Designing a nanobody against HutX

The target is HutX, a bacterial cytosolic carrier protein involved in heme utilization. The binder is a nanobody of 112 residues.

Target sequence: MTHAHTATARDLARIALADDPGGILEATATRHGLSLQDTVECLPADMWTRISGTHFVDVMSDVSEWGSVTVISHTKDAILEFEGPVPAGKLGHGFYNLGGGGGLSGHLRADNCKAIVFLRRPFMGKETLSVQFFNGDGEAMFKIFVGRDEDRKLKTDQVERFTRLETRFPETGSAH

Starting nanobody: EVQLVESGGGLVQAGGSLRLSCVASGIIISGRLMAWYRQPPGNERDWVATILLKATYYADSVKGRFTVSRDNAKNTLYLQMNSLEPEDTATYYCWDKRENIWGQGTLVTVSS

Predicted complex (target, then binder):
């Protein structure tokens, strides 16, 4: 695989995503032979902010205070969605450990998170704001979406928290 | 050279209104993520409002009172501030995400 082939795939993805930033990013990634992270970063630069995955615990601790969000785990075989709060977690035994009181529980390999991307884009005709966690292969470990109120509008308090968190840590890798 | 220049600040009584302007040069602002921030005296800079494409977002403290908009023909970002309160007293800054550039700021003082 040459450098020129990768640059061409990214260039085609950037053109497609500039034209339609609201499509299914996983399908776009597959179509262009790119990782999901590479595909997100082919979106217009105004739509995303990348920080180091070393901030995983701080980001998750912040999100644990947001209240009800949507957590998505998207694999080739399943899209699992959880609507509810993300509990505060605790490091131990090689994991960031969630839960212990009902609701969402689990064990996350925080050290596998190499990048965290804050993403603002339309999807299915609606604005979405999400925090996406990527491993070293550029695959989404999971995603956390800002929740919606009873009028199906983004929760204002979570938009504010997202906005503050997005700028709390040094940005890595500019699309410029 | 990219520059953002804010104007329209001043002294206003509580309950009053002001419109701030941020004139951009060296970039075309259409569609870009741009924001207003404010820095109250002796405090850190704090987020006020964001515009991306046609979508607008507001801090809870200003929602319903402030409106962010832009005029692409004048290459100008606006912040319409209504029902001003003394806690809105601050220097207001315009910010462009893509260039990560700030204006010089414009002071708004709201007296009781």
């Amino acid at each position: 695989m040459t450098h020129a082939h990768t640059a061409t795939a990214r260039d085609l993805a950037r053109i497609a995503l500039a034209d339609d930033p609201g499509g299914i990013l996983e399908a776009t990634a597959t179509r262009h032979g790119l990782s999901l992270q590479d595909t997100v970063e082919c979106l217009p630069a105004d739509m995303w902010t990348r920080i180091s995955g070393t901030h995983f615990v701080d980001v998750m601790s912040d999100v644990s205070e947001w209240g009800s969000v949507t957590v998505i785990s998207h694999t080739k075989d399943a899209i699992l969605e959880f609507e509810g709060p993300v509990p505060a977690g605790k490091l131990g035994h090689g994991f960031y450990n969630l839960g212990g009181g009902g609701g969402l529980s689990g064990h996350l390999r925080a050290d596998n998170c190499k990048a965290i991307v804050f993403l603002r884009r339309p999807f299915m005709g609606k604005e979405t704001l999400s925090v996406q966690f990527f491993n070293g292969d550029g695959e989404a470990m999971f995603k956390i979406f800002v929740g919606r109120d009873e009028d199906r509008k983004l929760k204002t308090d979570q938009v504010e928290r997202f906005t503050r968190l997005e700028t709390r840590f040094p940005e890595t890798g500019s699309a410029h | 050279e990219v520059q953002l220049v804010e104007s329209g600040g001043g002294l206003v009584q509580a309950g009053g209104s002001l419109r701030l302007s941020c004139v951009a040069s060296g970039i075309i602002i259409s569609g870009r993520l741009m924001a207003w921030y404010r820095q109250p005296p002796g405090n850190e800079r704090d987020w006020v409002a964001t515009i991306l494409l046609k979508a607008t977002y507001y801090a809870d403290s200003v929602k319903g009172r402030f409106t962010v908009s832009r005029d692409n023909a004048k290459n100008t970002l606006y912040l319409q501030m209504n029902s001003l309160e003394p806690e809105d007293t601050a220097t207001y800054y315009c910010w462009d995400k893509r260039e990560n550039i700030w204006g010089q700021g414009t002071l708004v003082t709201v007296s009781s």

The site on HutX includes a helical patch around Asp46, strand residues such as Thr49, Arg120, Pro122 and Glu127, and a helix running from Thr156 to Thr167. Numbering is sequential along each chain, with no antibody scheme applied. Every structure and outcome here is computed, and none is measured in a laboratory.

Each candidate carries one nanobody mutation and is compared with the running best, which at first is the starting design.

Q: Can the A55F candidate out-bind the running best in the prediction?

A: Yes, it is predicted to. In CDR2, the binder's Ala55 rests against target Glu127. Phenylalanine keeps that contact and also reaches target Pro122, while binder Arg98 settles more closely against target Asp46. An aromatic face suits a proline ring, which may account for the gain. A55F is carried forward.

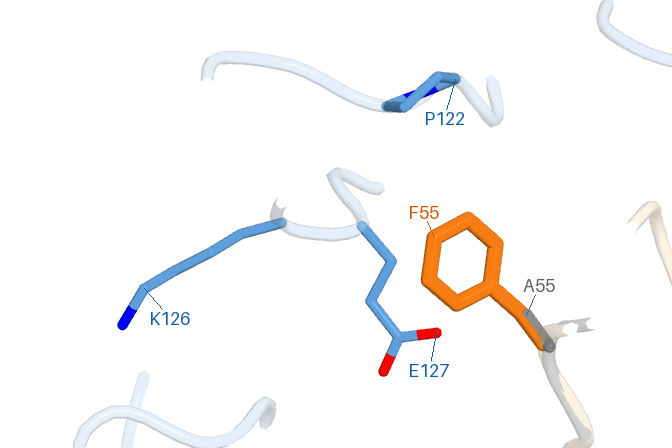
A55F beside target Pro122, Lys126 and Glu127, with the old side chain in gray, the new one in orange and target residues in blue. Only one of the repeated predictions is pictured each time, with dashes for its possible hydrogen bonds; the text counts only contacts that most of the models share.

Q: Which direction does predicted binding move with L33D?

A: Sharply downward. The binder's Leu33, in CDR1, lies against target Asp46 and hydrogen-bonds to it through the backbone. With aspartate here, the complex cannot be modelled reliably, so there are no new contacts to read. Repulsion between neighboring carboxylates is a plausible cause. We keep leucine.

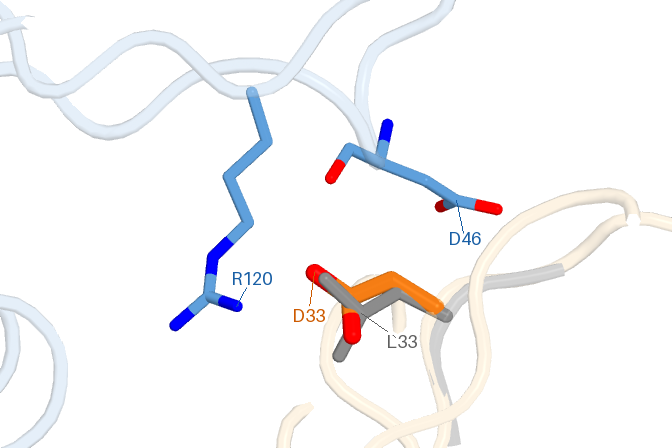
L33D with target Asp46 and Arg120.

Q: Suppose someone claims that R98H makes a better predicted binder. Do we agree?

A: We disagree; it is predicted to bind worse. The binder's Arg98, in CDR3, leans on target Asp46 and forms a salt bridge with it. Histidine, shorter and mostly uncharged, only grazes target Ala45 and Asp46. Binder Leu52 gains contact with that aspartate, but this apparently cannot replace the lost charge pair. Arginine stays.

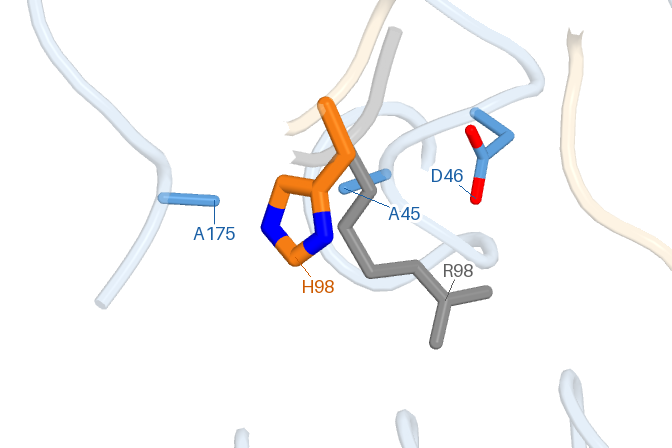
R98H with target Ala45, Asp46 and Ala175.

Q: Is predicted binding gained or reduced with R32H?

A: Reduced, by a wide margin. The binder's Arg32, in CDR1, only brushes target Asp46, and histidine does the same. Binder Asp96 moves away from that aspartate, which should if anything ease repulsion. The contacts do not explain this result, though losing a positive charge near an acidic patch could contribute. The mutation is dropped.

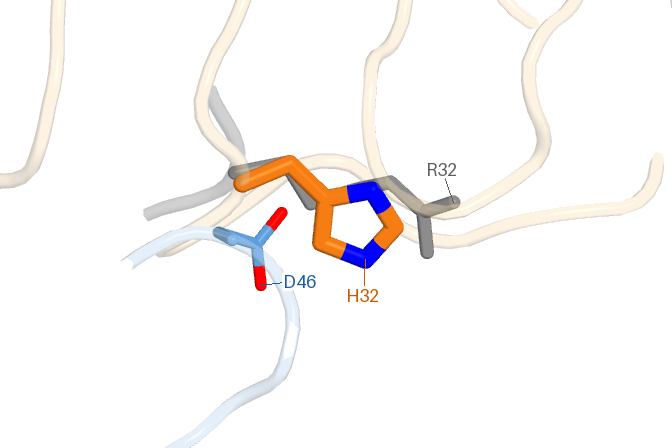
R32H with target Asp46.

Q: If we introduce K97H, should we expect the binder to improve?

A: No, expect a steep decline. The binder's Lys97, in CDR3, lies along target Asp46 and hydrogen-bonds to Thr49 and to the backbone of Ala45 and Trp48. The histidine candidate yields no trustworthy bound arrangement. Lysine's flexible chain ends in an amine that can donate hydrogen bonds in several directions, and a short, rigid ring probably cannot serve the same partners. Lysine is retained.

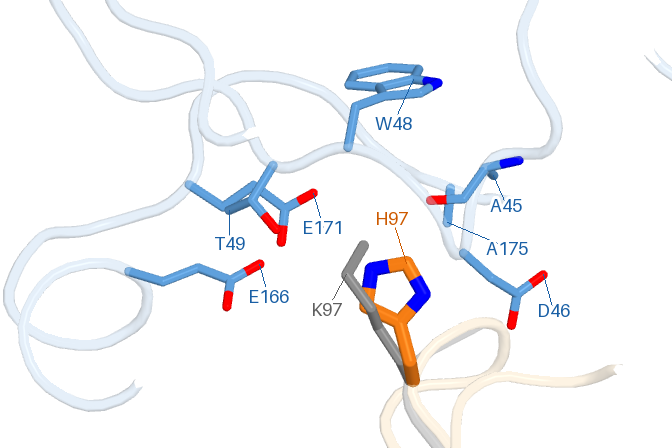
K97H, overlaid on the earlier design's pose, with target Ala45, Asp46, Trp48, Thr49, Glu166 and Glu171.

Q: How should we tag the prediction for L33R: better, worse or tie?

A: Better. Arginine preserves the contacts that the binder's Leu33 makes with target Asp46 and adds a hydrogen bond to that residue's backbone. It also forms a salt bridge with target Glu166 and lies against target Arg120, despite their shared positive charge. Elsewhere, binder Lys97 gains a salt bridge with target Glu171, and binder Lys63 loses its hydrogen bond to target Thr156.

The added contacts plausibly outweigh the costs, though this candidate cannot tell us which matters most. L33R joins A55F in the running best.

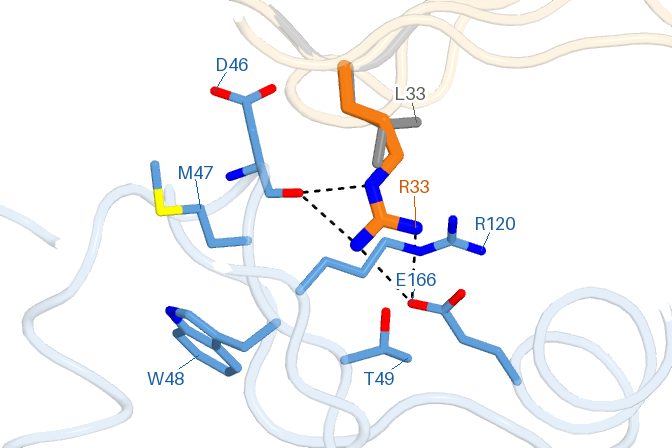
L33R with target Asp46, Met47, Trp48, Thr49, Arg120 and Glu166.

Q: Is the F55S candidate predicted to out-bind the running best?

A: No, the two roughly tie. The binder's Phe55 covers target Pro122 and Glu127, whereas serine gives up that packing and hydrogen-bonds to Glu127. A small hydroxyl suits a carboxylate, and it seems to compensate for the missing ring. With no clear gain, we keep phenylalanine.

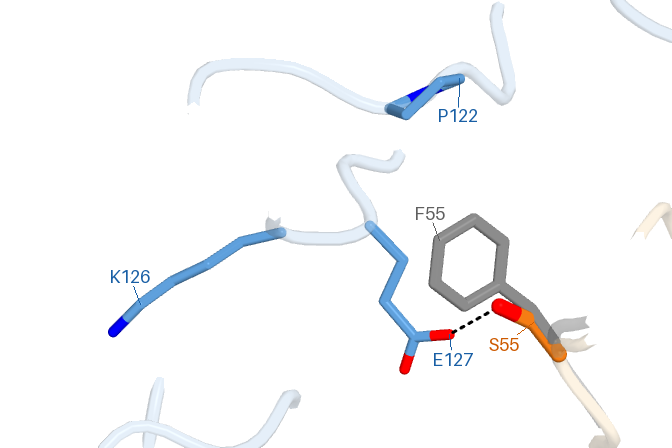
F55S with target Pro122, Lys126 and Glu127.

Q: Which way does modelled binding go with R33H?

A: Nowhere; it stays about flat. Like the binder's Arg33, histidine hydrogen-bonds with target Asp46, including its backbone, and sits against both Asp46 and Arg120. The salt bridge to target Glu166 disappears, but so does the repulsion from Arg120.

The salt bridge therefore looks dispensable. The advantage over leucine may come from the hydrogen bonding and packing that arginine and histidine share. Arg33 remains.

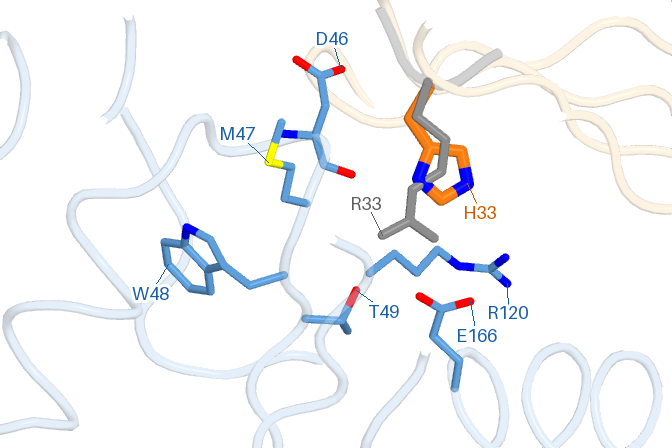
R33H with target Asp46, Met47, Trp48, Thr49, Arg120 and Glu166.

Q: Do we agree with the claim that A59P improves predicted binding?

A: We disagree; it comes out about equal. The binder's Ala59, in CDR2, just skims target Glu160, and proline makes fuller contact. Neighboring binder Asp60 loses both its backbone hydrogen bond to Glu160 and its unfavorable closeness to that acid. Binder Asp60 and Lys63 adjust their contacts with target Thr156, while binder Lys97 eases off target Asp46. These exchanges appear to cancel, and alanine stays.

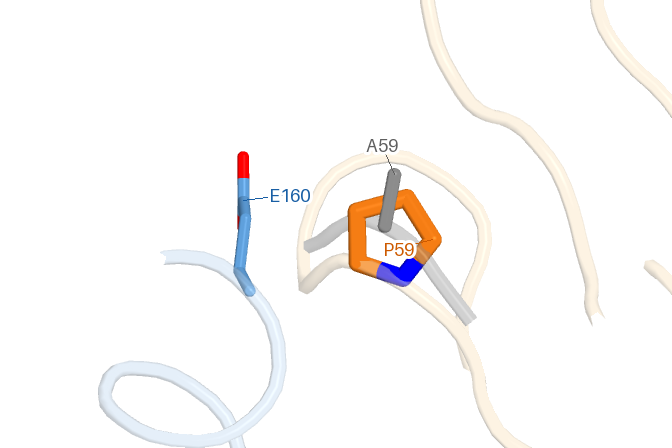
A59P with target Glu160.

Q: Does R32N bring a gain or a reduction in computed binding?

A: A reduction. Asparagine, like the binder's Arg32, has only glancing contact with target Asp46. Around it, binder Arg33 loses its backbone hydrogen bond to that aspartate, binder Arg98 gains one, and binder Asp96 shifts away. The rearrangement offers no clear explanation, but this is again a mutation that removes positive charge from position 32. It is not kept.

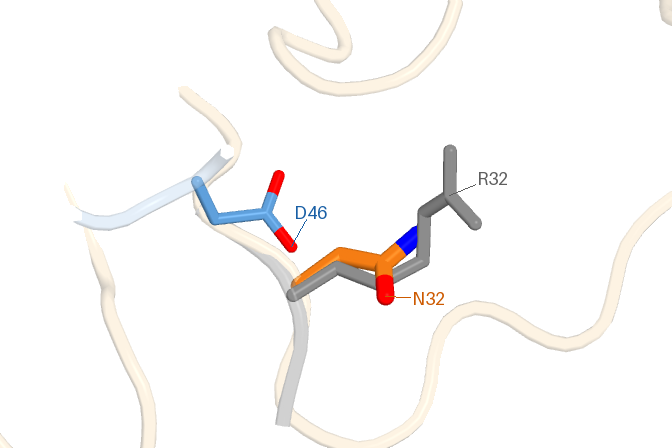
R32N with target Asp46.

Q: Should we expect an improvement if we introduce R32E?

A: No, expect a decline. Glutamate presses against target Asp46 more closely than the binder's Arg32 does, bringing negative charges together. Repulsion is a reasonable inference, but it cannot be the whole story at this position, since uncharged replacements also lose ground. We stay with arginine.

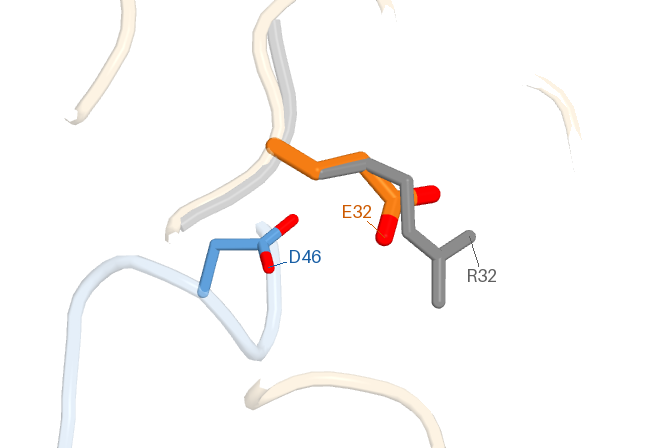
R32E with target Asp46.

Q: Which tag fits the prediction for R32K: better, worse or tie?

A: Tie. Lysine turns the light touch between binder Arg32 and target Asp46 into firmer contact and keeps the positive charge. Histidine, asparagine and glutamate all fall behind here, so a long, positive side chain seems to be what counts, even without a salt bridge. Charge alone does not explain why histidine suffers so heavily. The running best is unchanged.

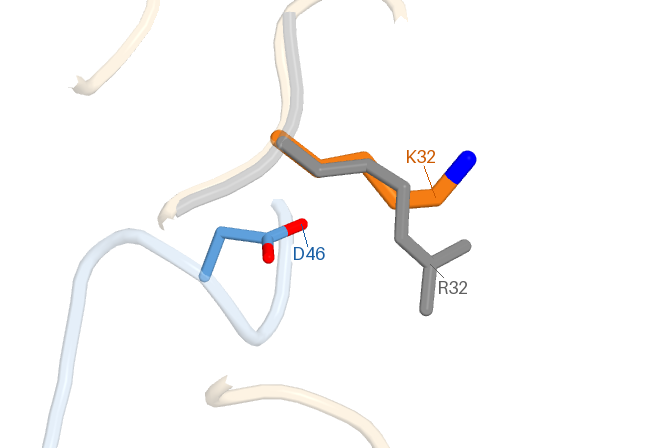
R32K with target Asp46.

Q: Can the F55G candidate beat the running best in modelled binding?

A: No, it falls far short. Glycine removes the side chain with which binder Phe55 meets target Pro122 and Glu127, and the nanobody can no longer be placed with confidence. Small size alone is an unlikely cause, because serine holds its own. Glycine offers neither packing nor a hydroxyl, and it may also loosen CDR2. Phenylalanine stays.

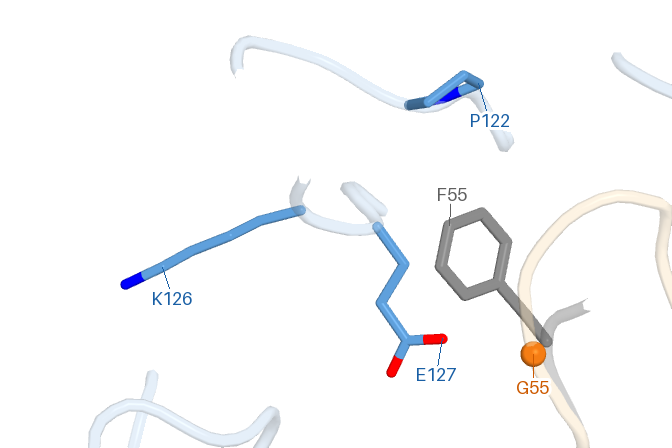
F55G, overlaid on the earlier design's pose, with target Pro122, Lys126 and Glu127.

Q: In which direction does T50Y move predicted binding?

A: Downward. The binder's Thr50, in CDR2, hardly reaches target Arg120. Tyrosine lies against target Arg120 and Glu127 and hydrogen-bonds to both. However, binder Arg33 loses its hydrogen bond to the backbone of target Asp46, binder Tyr57 loses its own to Glu127, and binder Asp96 draws away from Asp46. The bulky ring probably makes its contacts at its neighbors' expense. We keep threonine.

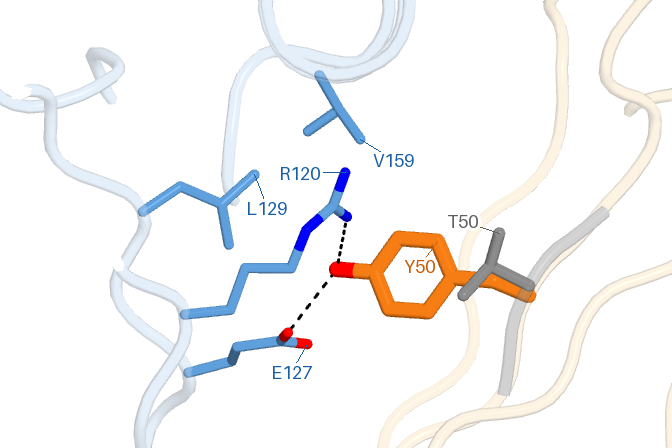
T50Y with target Arg120, Glu127, Leu129 and Val159.

Q: The claim is that F55R is a better predicted binder than the running best. Agree or disagree?

A: Disagree; it is predicted to bind worse. Arginine stays against target Glu127 and forms a salt bridge with it, but gives up binder Phe55's contact with target Pro122. Binder Leu53 also leaves Pro122, and binder Asp96 and Lys97 ease away from target Asp46. The salt bridge seems too little to pay for this wider disturbance, which serine does not cause. The mutation is set aside.

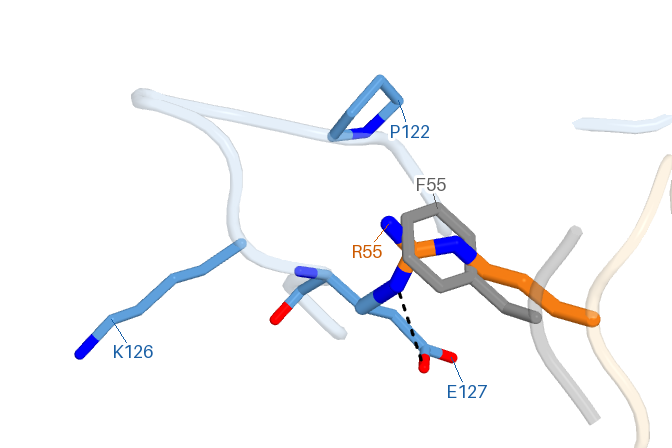
F55R with target Pro122, Lys126 and Glu127.

Q: With F55L, is binding predicted to be gained or reduced?

A: Greatly reduced. Leucine keeps binder Phe55's contact with target Glu127 but misses Pro122. Binder Leu53 again loses Pro122, and binder Asp96 shifts away from target Asp46. Leucine offers neither phenylalanine's flat face nor serine's hydrogen bond, so being hydrophobic is apparently not enough. The contacts leave the size of the drop unexplained. Phenylalanine is retained.

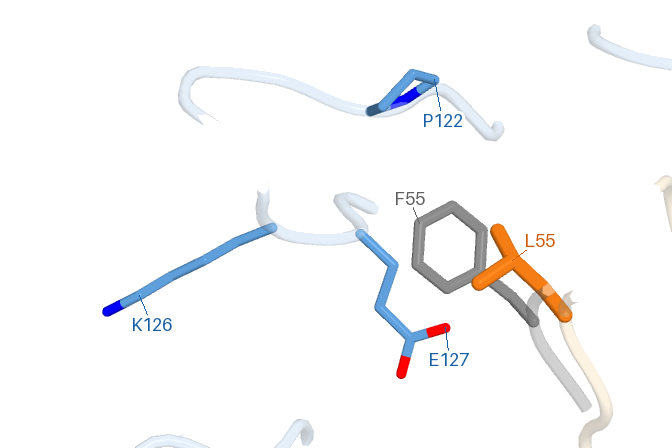
F55L with target Pro122, Lys126 and Glu127.

The best design overall carries A55F and L33R. It is predicted to bind far better than the starting nanobody, and its interface is modelled with confidence.

Final nanobody: EVQLVESGGGLVQAGGSLRLSCVASGIIISGRRMAWYRQPPGNERDWVATILLKFTYYADSVKGRFTVSRDNAKNTLYLQMNSLEPEDTATYYCWDKRENIWGQGTLVTVSS

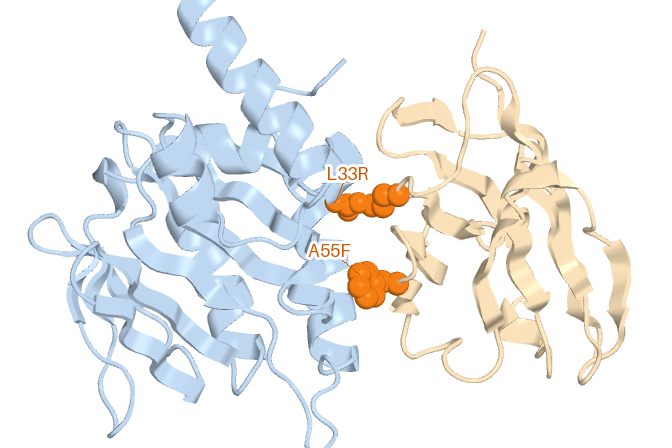
The whole final complex, with HutX in pale blue, the nanobody in pale orange and the side chains that differ from the start as orange spheres.

So what does HutX want from a binder? The predictions favor positive charge and hydrogen-bond donors around target Asp46. Binder Lys97 supplies an amine for target Thr49, Glu171 and the nearby backbone, and binder Arg98 pairs with Asp46 itself. Binder position 32 does best with arginine or lysine. Position 33 favors arginine or histidine, either of which can bond to the backbone of target Asp46 while resting against Arg120.

At binder position 55, the predictions favor phenylalanine spanning target Pro122 and Glu127, or serine hydrogen-bonding to Glu127. Position 50 does better with threonine than with bulky tyrosine, and position 59 accepts alanine or proline. The rest of the modelled interface includes binder Leu52 and Leu53 against target Met47, binder Tyr57 against Glu127, Leu129 and Val159, and binder Trp47, Asp46, Asp60 and Lys63 along the target helix from Thr156 to Arg164. None of these is mutated here, so their preferences remain unknown.

The predictions argue against acidic residues at binder positions 32 and 33, asparagine at 32, histidine at 32, 97 or 98, and glycine, leucine or arginine at 55. More generally, they favor new contacts that leave the network around target Asp46 and the packing at Pro122 intact.